Mutating a minibinder against the nitrogen fixation protein NifZ

Target, NifZ from Gammaproteobacteria: MNLEDLQPGDVVFAASHIYNDGGIPKVPEDKLLAEPGTRGVIVETGHLEEAPDRKVYLVRFEDTELNLGPPTGCWPEELKTAN

Starting binder, 94 residues: MSREEALKILEEILEALEEYKEIQERRGNEKLVKLIEKRIEEVKEAIEDLKKGKSVRLPFLKQDENGGVVLKKEPSVKGVMYFAAYGVYEIRVQ

Here is the predicted structure of the unmutated complex.
Amino acid sequence: MNLEDLQPGDVVFAASHIYNDGGIPKVPEDKLLAEPGTRGVIVETGHLEEAPDRKVYLVRFEDTELNLGPPTGCWPEELKTAN
Amino acid sequence: MSREEALKILEEILEALEEYKEIQERRGNEKLVKLIEKRIEEVKEAIEDLKKGKSVRLPFLKQDENGGVVLKKEPSVKGVMYFAAYGVYEIRVQ
């Protein structure tokens, strides 16, 4: 499955360490949101208006207690599929 | 959505943007700070319009014909996509 095929509800995984850059409300700056391999669920998909081939994904990653964390915006290079 | 619910969400968005601005100011990211300031002013204007009973639209979030998010160039994809989860692309006064 390619990243471009992802739909809301699909499972995805972090490809890298993902940190809050300060943009997610009420989450500490630089909080680690996901490690490589962390499982997440697609909430929304999208693209940049000026560069439609540049996809973006809204993902909720599982925390260490297996609860879903905050919706987190991700670039394609931050994600990978199970294949 | 009620006007009260919409104001609460917009105030939450404003607080998030102000926090992010302070972080980027400390980091010396002047170009990013300018973009965040623009978004703050747009949200403040939307809040004032909503208080006057007008319908409002967030200028940096759109939804395409298939329900996907269309994002303008934004200071943080992490934060801006978070707001899309609330479905607050356009808020209509009832």

The binder's first helix lies against the target's D21–E30 loop, its second strand pairs with target T45–E49, and its third helix covers target V56, L58, P71 and G73. Residues below belong to the binder unless marked as the target's. Every structure and every effect on binding comes from computation, not experiment. Each step mutates the incumbent, the best design so far.

Step 1 makes L61M+V80W+M81Q+Y82L. M81 touches target V56, L58 and G73, and Y82 target P25 and P71; L61 and V80 lack steady contacts. Is the change neutral for binding?

Prediction: No, it is beneficial, and becomes the incumbent. W80 spreads over target E44, T45 and V56–L58, while Q81 hydrogen-bonds to the target's G73 backbone. L82 keeps only target P25, and M61 stays clear. The large ring and new bond plausibly help, though no mutation is isolated.

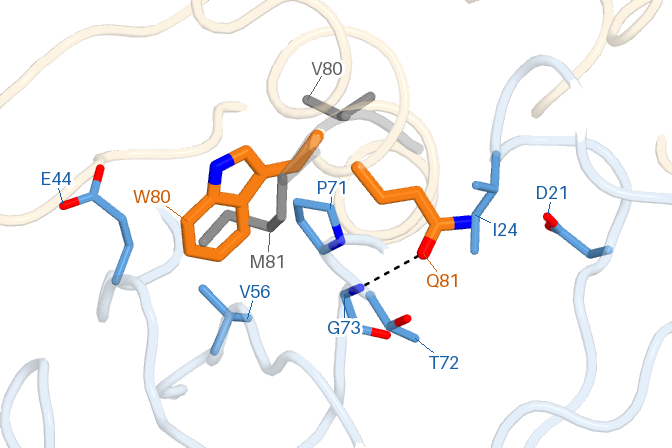
M81Q and V80W near target E44, V56 and G73, with old side chains gray, new ones orange and target residues blue. In every panel, a dashed line is a polar contact in that particular model; the description keeps to bonds found in a majority of the models.

Step 2 makes G68N, where the loop glycine grazes target T45. Does it improve complementarity?

Prediction: No, binding is about unchanged, and the incumbent stays. N68 hydrogen-bonds to target T45, perhaps offset by D64 losing target H47.

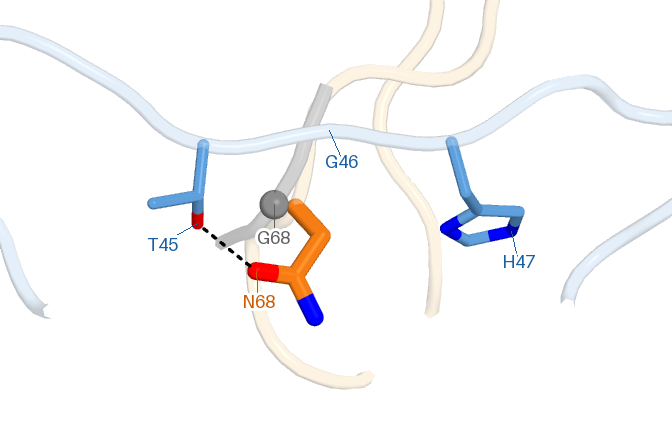
G68N beside target T45, G46 and H47.

Step 3 makes Y20S+Q63H+V70L+A84I. Y20 lies along target D21–G23, Q63 skims target E44, V70 meets target H47 and E49, and A84 target L58 and P71. Is binding up, down or flat?

Prediction: Sharply down. No reliable pose emerges, so contacts cannot identify the cause.

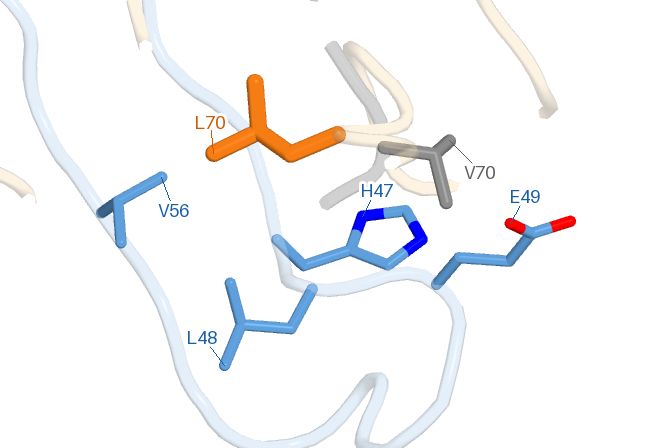
V70L with target H47, L48 and E49.

Step 4 makes A16M, where the first helix rests on target P25. Is it neutral?

Prediction: No, it is very detrimental. M16 still touches target P25, but Y86 loses that contact, suggesting that the longer side chain crowds the spot.

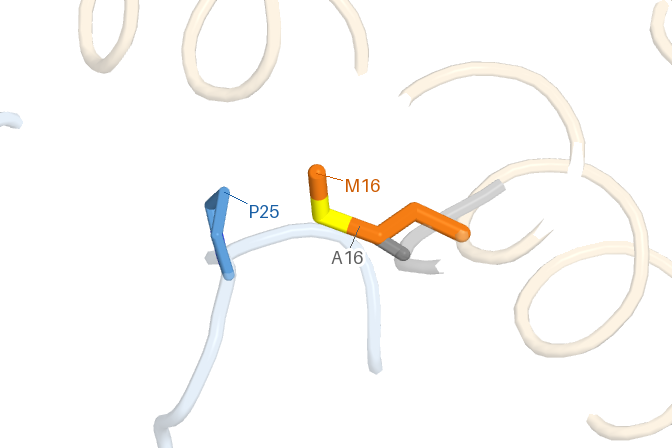
A16M beside target P25.

Step 5 makes Q81L+A85F in the third helix. Q81 bonds to the target's G73 backbone, and A85 touches target P25. Does the fit improve?

Prediction: No, binding worsens greatly. L81 meets target L58 instead, and F85 target P71. Leucine's side chain cannot hydrogen-bond, which may contribute.

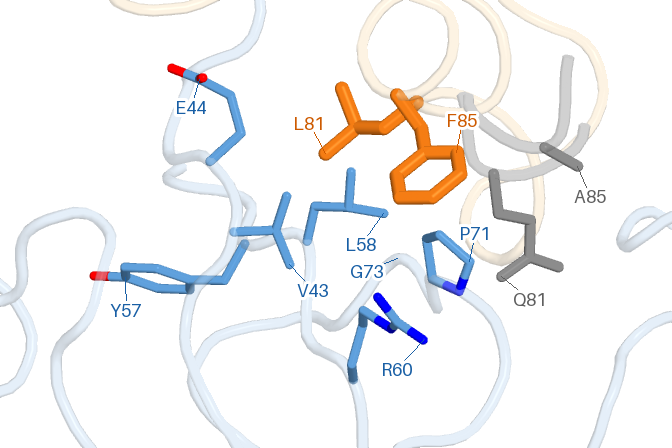
Q81L and A85F near target L58, P71 and G73.

Step 6 makes Y20L+G68N+L71M+K73T. Y20 hydrogen-bonds to target D21, G68 grazes target T45, L71 pairs with target H47 and E49, and K73 has no steady partner. Up, down or flat?

Prediction: Far down. The binder's placement is too uncertain to explain why.

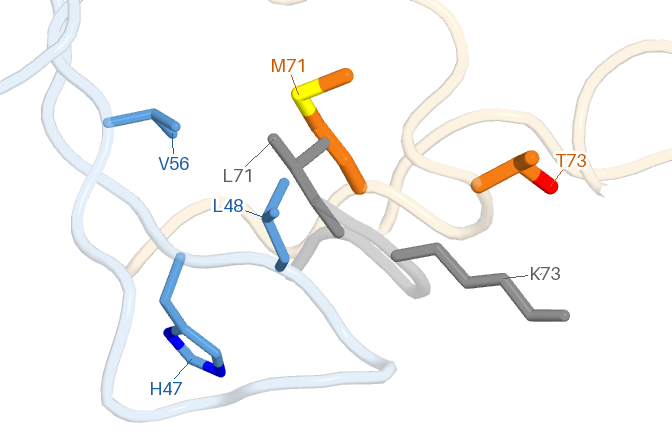
L71M and K73T with target H47, L48 and V56.

Step 7 makes I23K+D64K+V69N+E74F. I23 touches target G22 and E29, D64 target H47, and V69 target E44; E74 brushes target W75. Is this neutral?

Prediction: No, it is strongly detrimental. N69 adds hydrogen bonds to target E44 and T45, but K64 hardly reaches target H47, and K62 loses its salt bridge to target E49. Such losses may outweigh the gains.

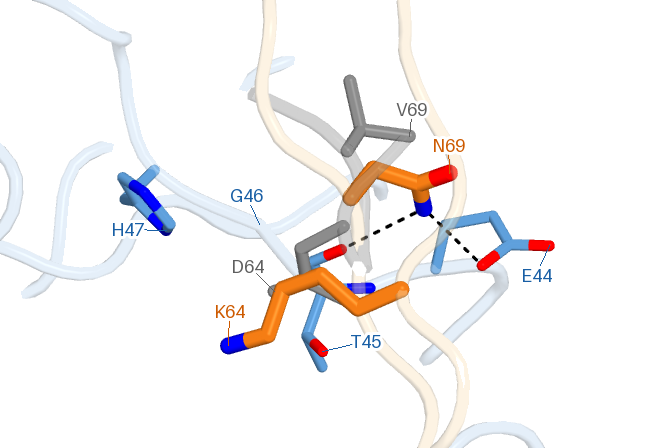
V69N and D64K along target E44–H47.

Step 8 makes K62R+E74L. K62 forms a salt bridge from a loop to target E49, and E74 brushes target W75. Does complementarity improve?

Prediction: No, binding worsens. R62 keeps the bridge and L74 reaches target L48, but Y20 and Q24 lose hydrogen bonds to target D21, a possible indirect cost.

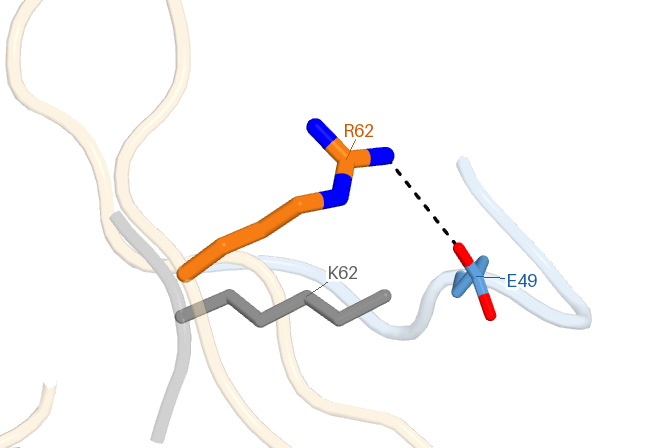
K62R beside target E49.

Step 9 makes V77I, where the third helix sits against target V56, G73 and W75. Which way does binding move?

Prediction: Up, giving a new incumbent. I77 keeps those contacts and adds target C74. Its extra methyl group probably fills spare room in this nonpolar patch.

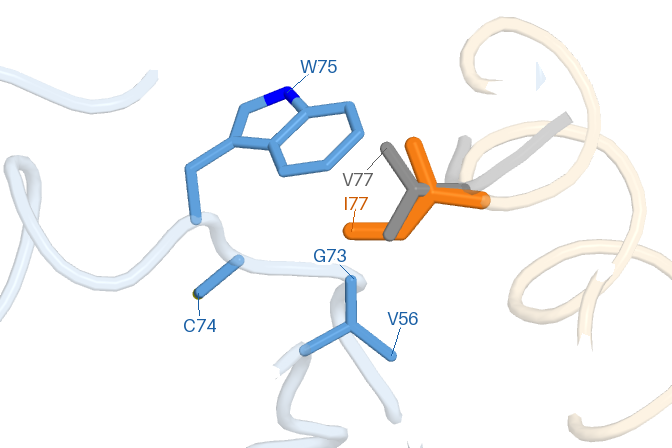
V77I among target V56, G73, C74 and W75.

Step 10 makes Y86F, altering a third-helix ring that rests on target P25. Is it neutral?

Prediction: No, it is beneficial, and is carried forward. F86 still meets target P25, so the hydroxyl seems dispensable, although the contacts do not clearly explain the gain.

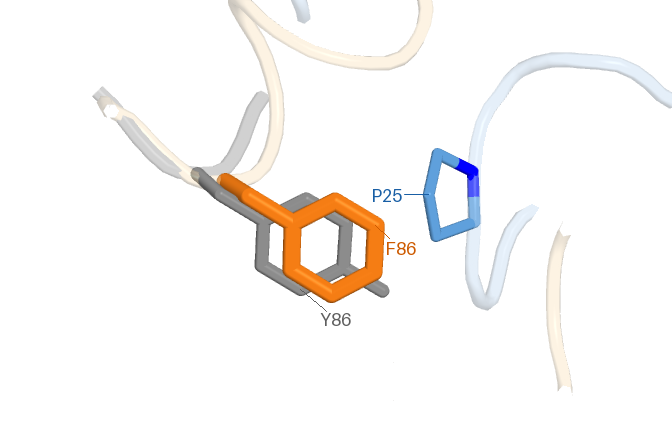
Y86F beside target P25.

Step 11 makes I23N+R27K+Q81I+F86V. I23 touches target G22 and E29, R27 bridges to target E29 and D30, Q81 bonds to target G73, and F86 meets target P25. Does the fit improve?

Prediction: No, binding is much worse. The pose shifts, I81 has no steady contact, K27 bridges only to target E29, and V86 moves to target V43 and L58. Several supports probably fail together.

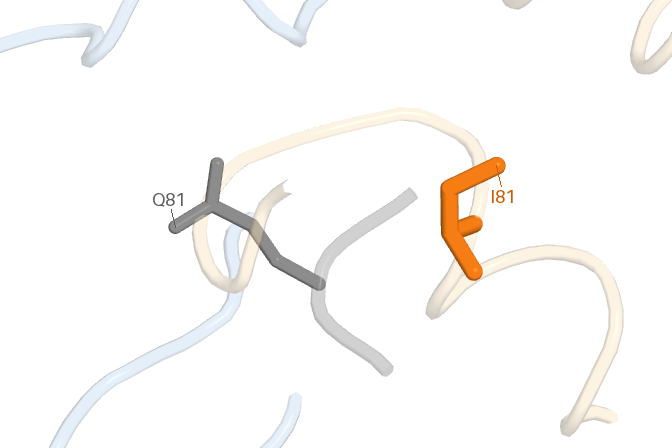
Q81I with the old binder laid onto the new pose and no target residue close enough to draw.

Step 12 makes Y20H+V69L+Q81H+A85M. The old residues' partners include target D21, E44, G73 and P25, respectively. Up, down or flat?

Prediction: Steeply down, with no trustworthy pose. Disturbing the Y20 and Q81 hydrogen bonds is only a possible cause.

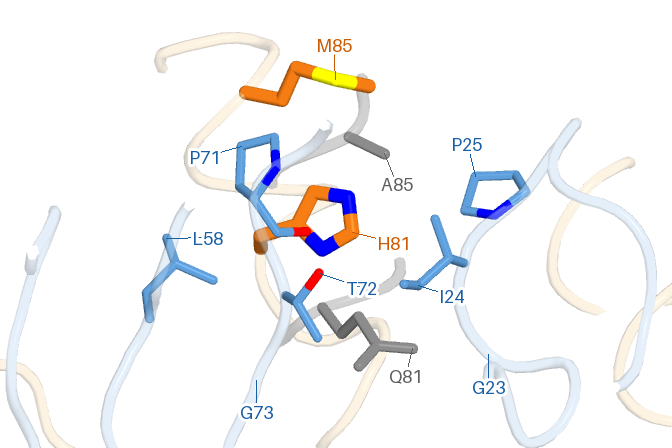
Q81H and A85M near target I24, P25 and G73.

Step 13 makes G68N+A85Y. G68 grazes target T45, and A85 touches target P25. Is the pair neutral?

Prediction: No, it is beneficial, and both mutations are kept. N68 hydrogen-bonds to target T45, while Y85 covers target P25 and K26. Since G68N alone is neutral in step 2, the tyrosine likely supplies the gain. This suggests that ring bulk at 85 does not by itself explain step 5.

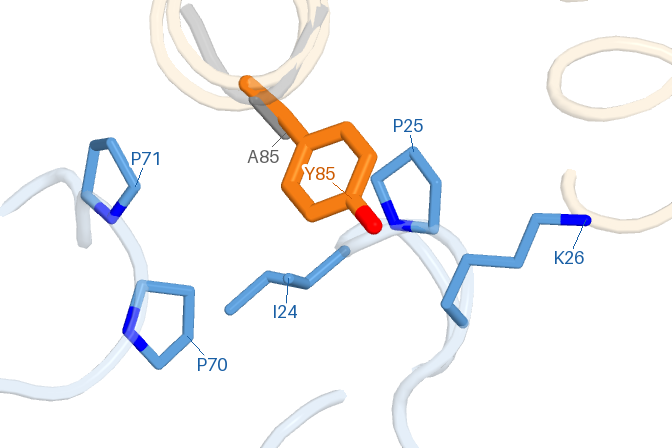
A85Y near target I24, P25 and K26.

Step 14 makes G79L+A84M in the third helix. G79 has no steady partner, and A84 touches target L58 and P71. Does complementarity improve?

Prediction: Yes, binding improves, and this becomes the incumbent. M84 keeps both partners, L79 stays off the target, and Y85 trades target K26 for I24. Methionine may cover the nonpolar surface better, or replacing glycine may steady the helix.

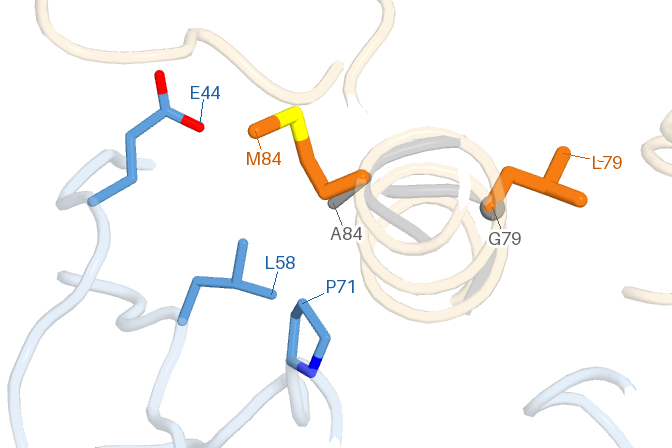
A84M and G79L with target E44, L58 and P71.

Step 15 makes Y20P. The tyrosine lies along target D21–G23 and hydrogen-bonds to target D21. Is binding up, down or flat?

Prediction: Far down. P20 scarcely reaches the target's glycines, and R27 also loses packing. Proline removes the ring and hydroxyl and may distort the first helix too.

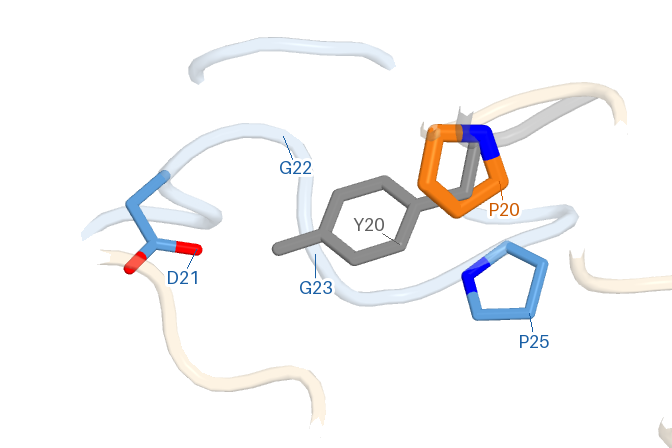
Y20P facing target D21, G22 and G23.

Step 16 makes Y20L+Q24Y+R27K+K72F. Y20 and Q24 bond to target D21, R27 bridges to target E29 and D30, and K72 skims target E49. Is this neutral?

Prediction: No, it is highly detrimental. Y24 bonds to target D21, but L20 retains only target G23, and K27 makes neither salt bridge. A looser hold on this acidic loop is the likely reason.

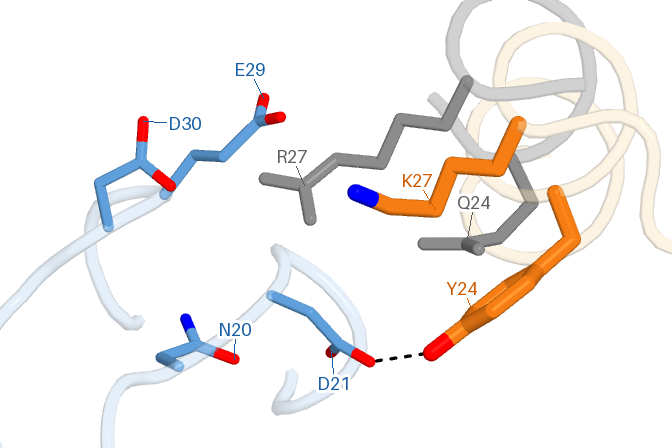
R27K and Q24Y near target D21, E29 and D30.

Step 17 makes D64E+L71P. D64 touches target H47, while L71 pairs its backbone with target H47 and E49 and rests on target V56. Does the fit improve?

Prediction: No, binding worsens greatly. E64 hydrogen-bonds to target H47, but P71 loses the backbone bonds. Proline lacks an amide hydrogen, so broken strand pairing is the probable cause.

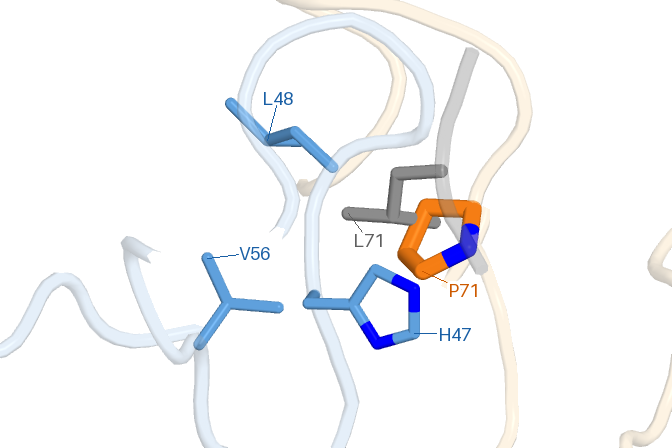
L71P beside target H47, L48 and V56.

The best design overall comes from step 14 and is predicted to bind far better than the start. It carries L61M+G68N+V77I+G79L+V80W+M81Q+Y82L+A84M+A85Y+Y86F.

Final binder: MSREEALKILEEILEALEEYKEIQERRGNEKLVKLIEKRIEEVKEAIEDLKKGKSVRLPFMKQDENGNVVLKKEPSIKLWQLFMYFGVYEIRVQ

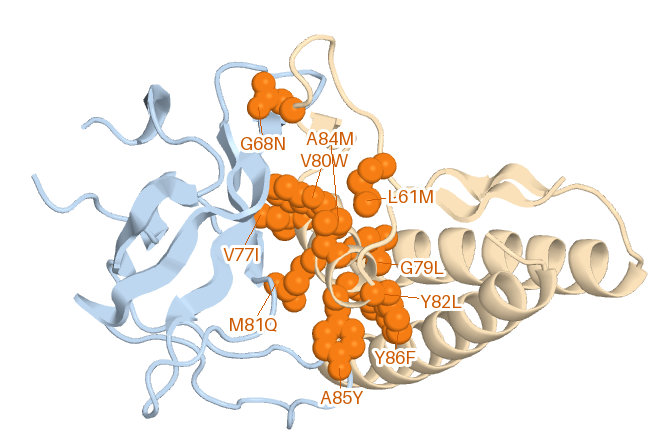
The final complex, with the target pale blue, the binder pale orange and side chains that differ from the start as orange spheres.

Against NifZ's nonpolar face, the predictions favor generous packing from I77, W80 and M84, with polar Q81 reaching the target backbone. Around target P25 they favor rings at 85 and 86 and a small residue at 16. The acidic target loop suits Y20 and Q24 for hydrogen bonds and R27 for salt bridges, while V69 and L71 maintain the strand pairing. Among the gains, only V77I and Y86F are demonstrated singly.

The predictions argue against bulk at 16, proline in the contacting helix or paired strand, and giving up Y20 or Q81, though most of that evidence comes from combined mutations.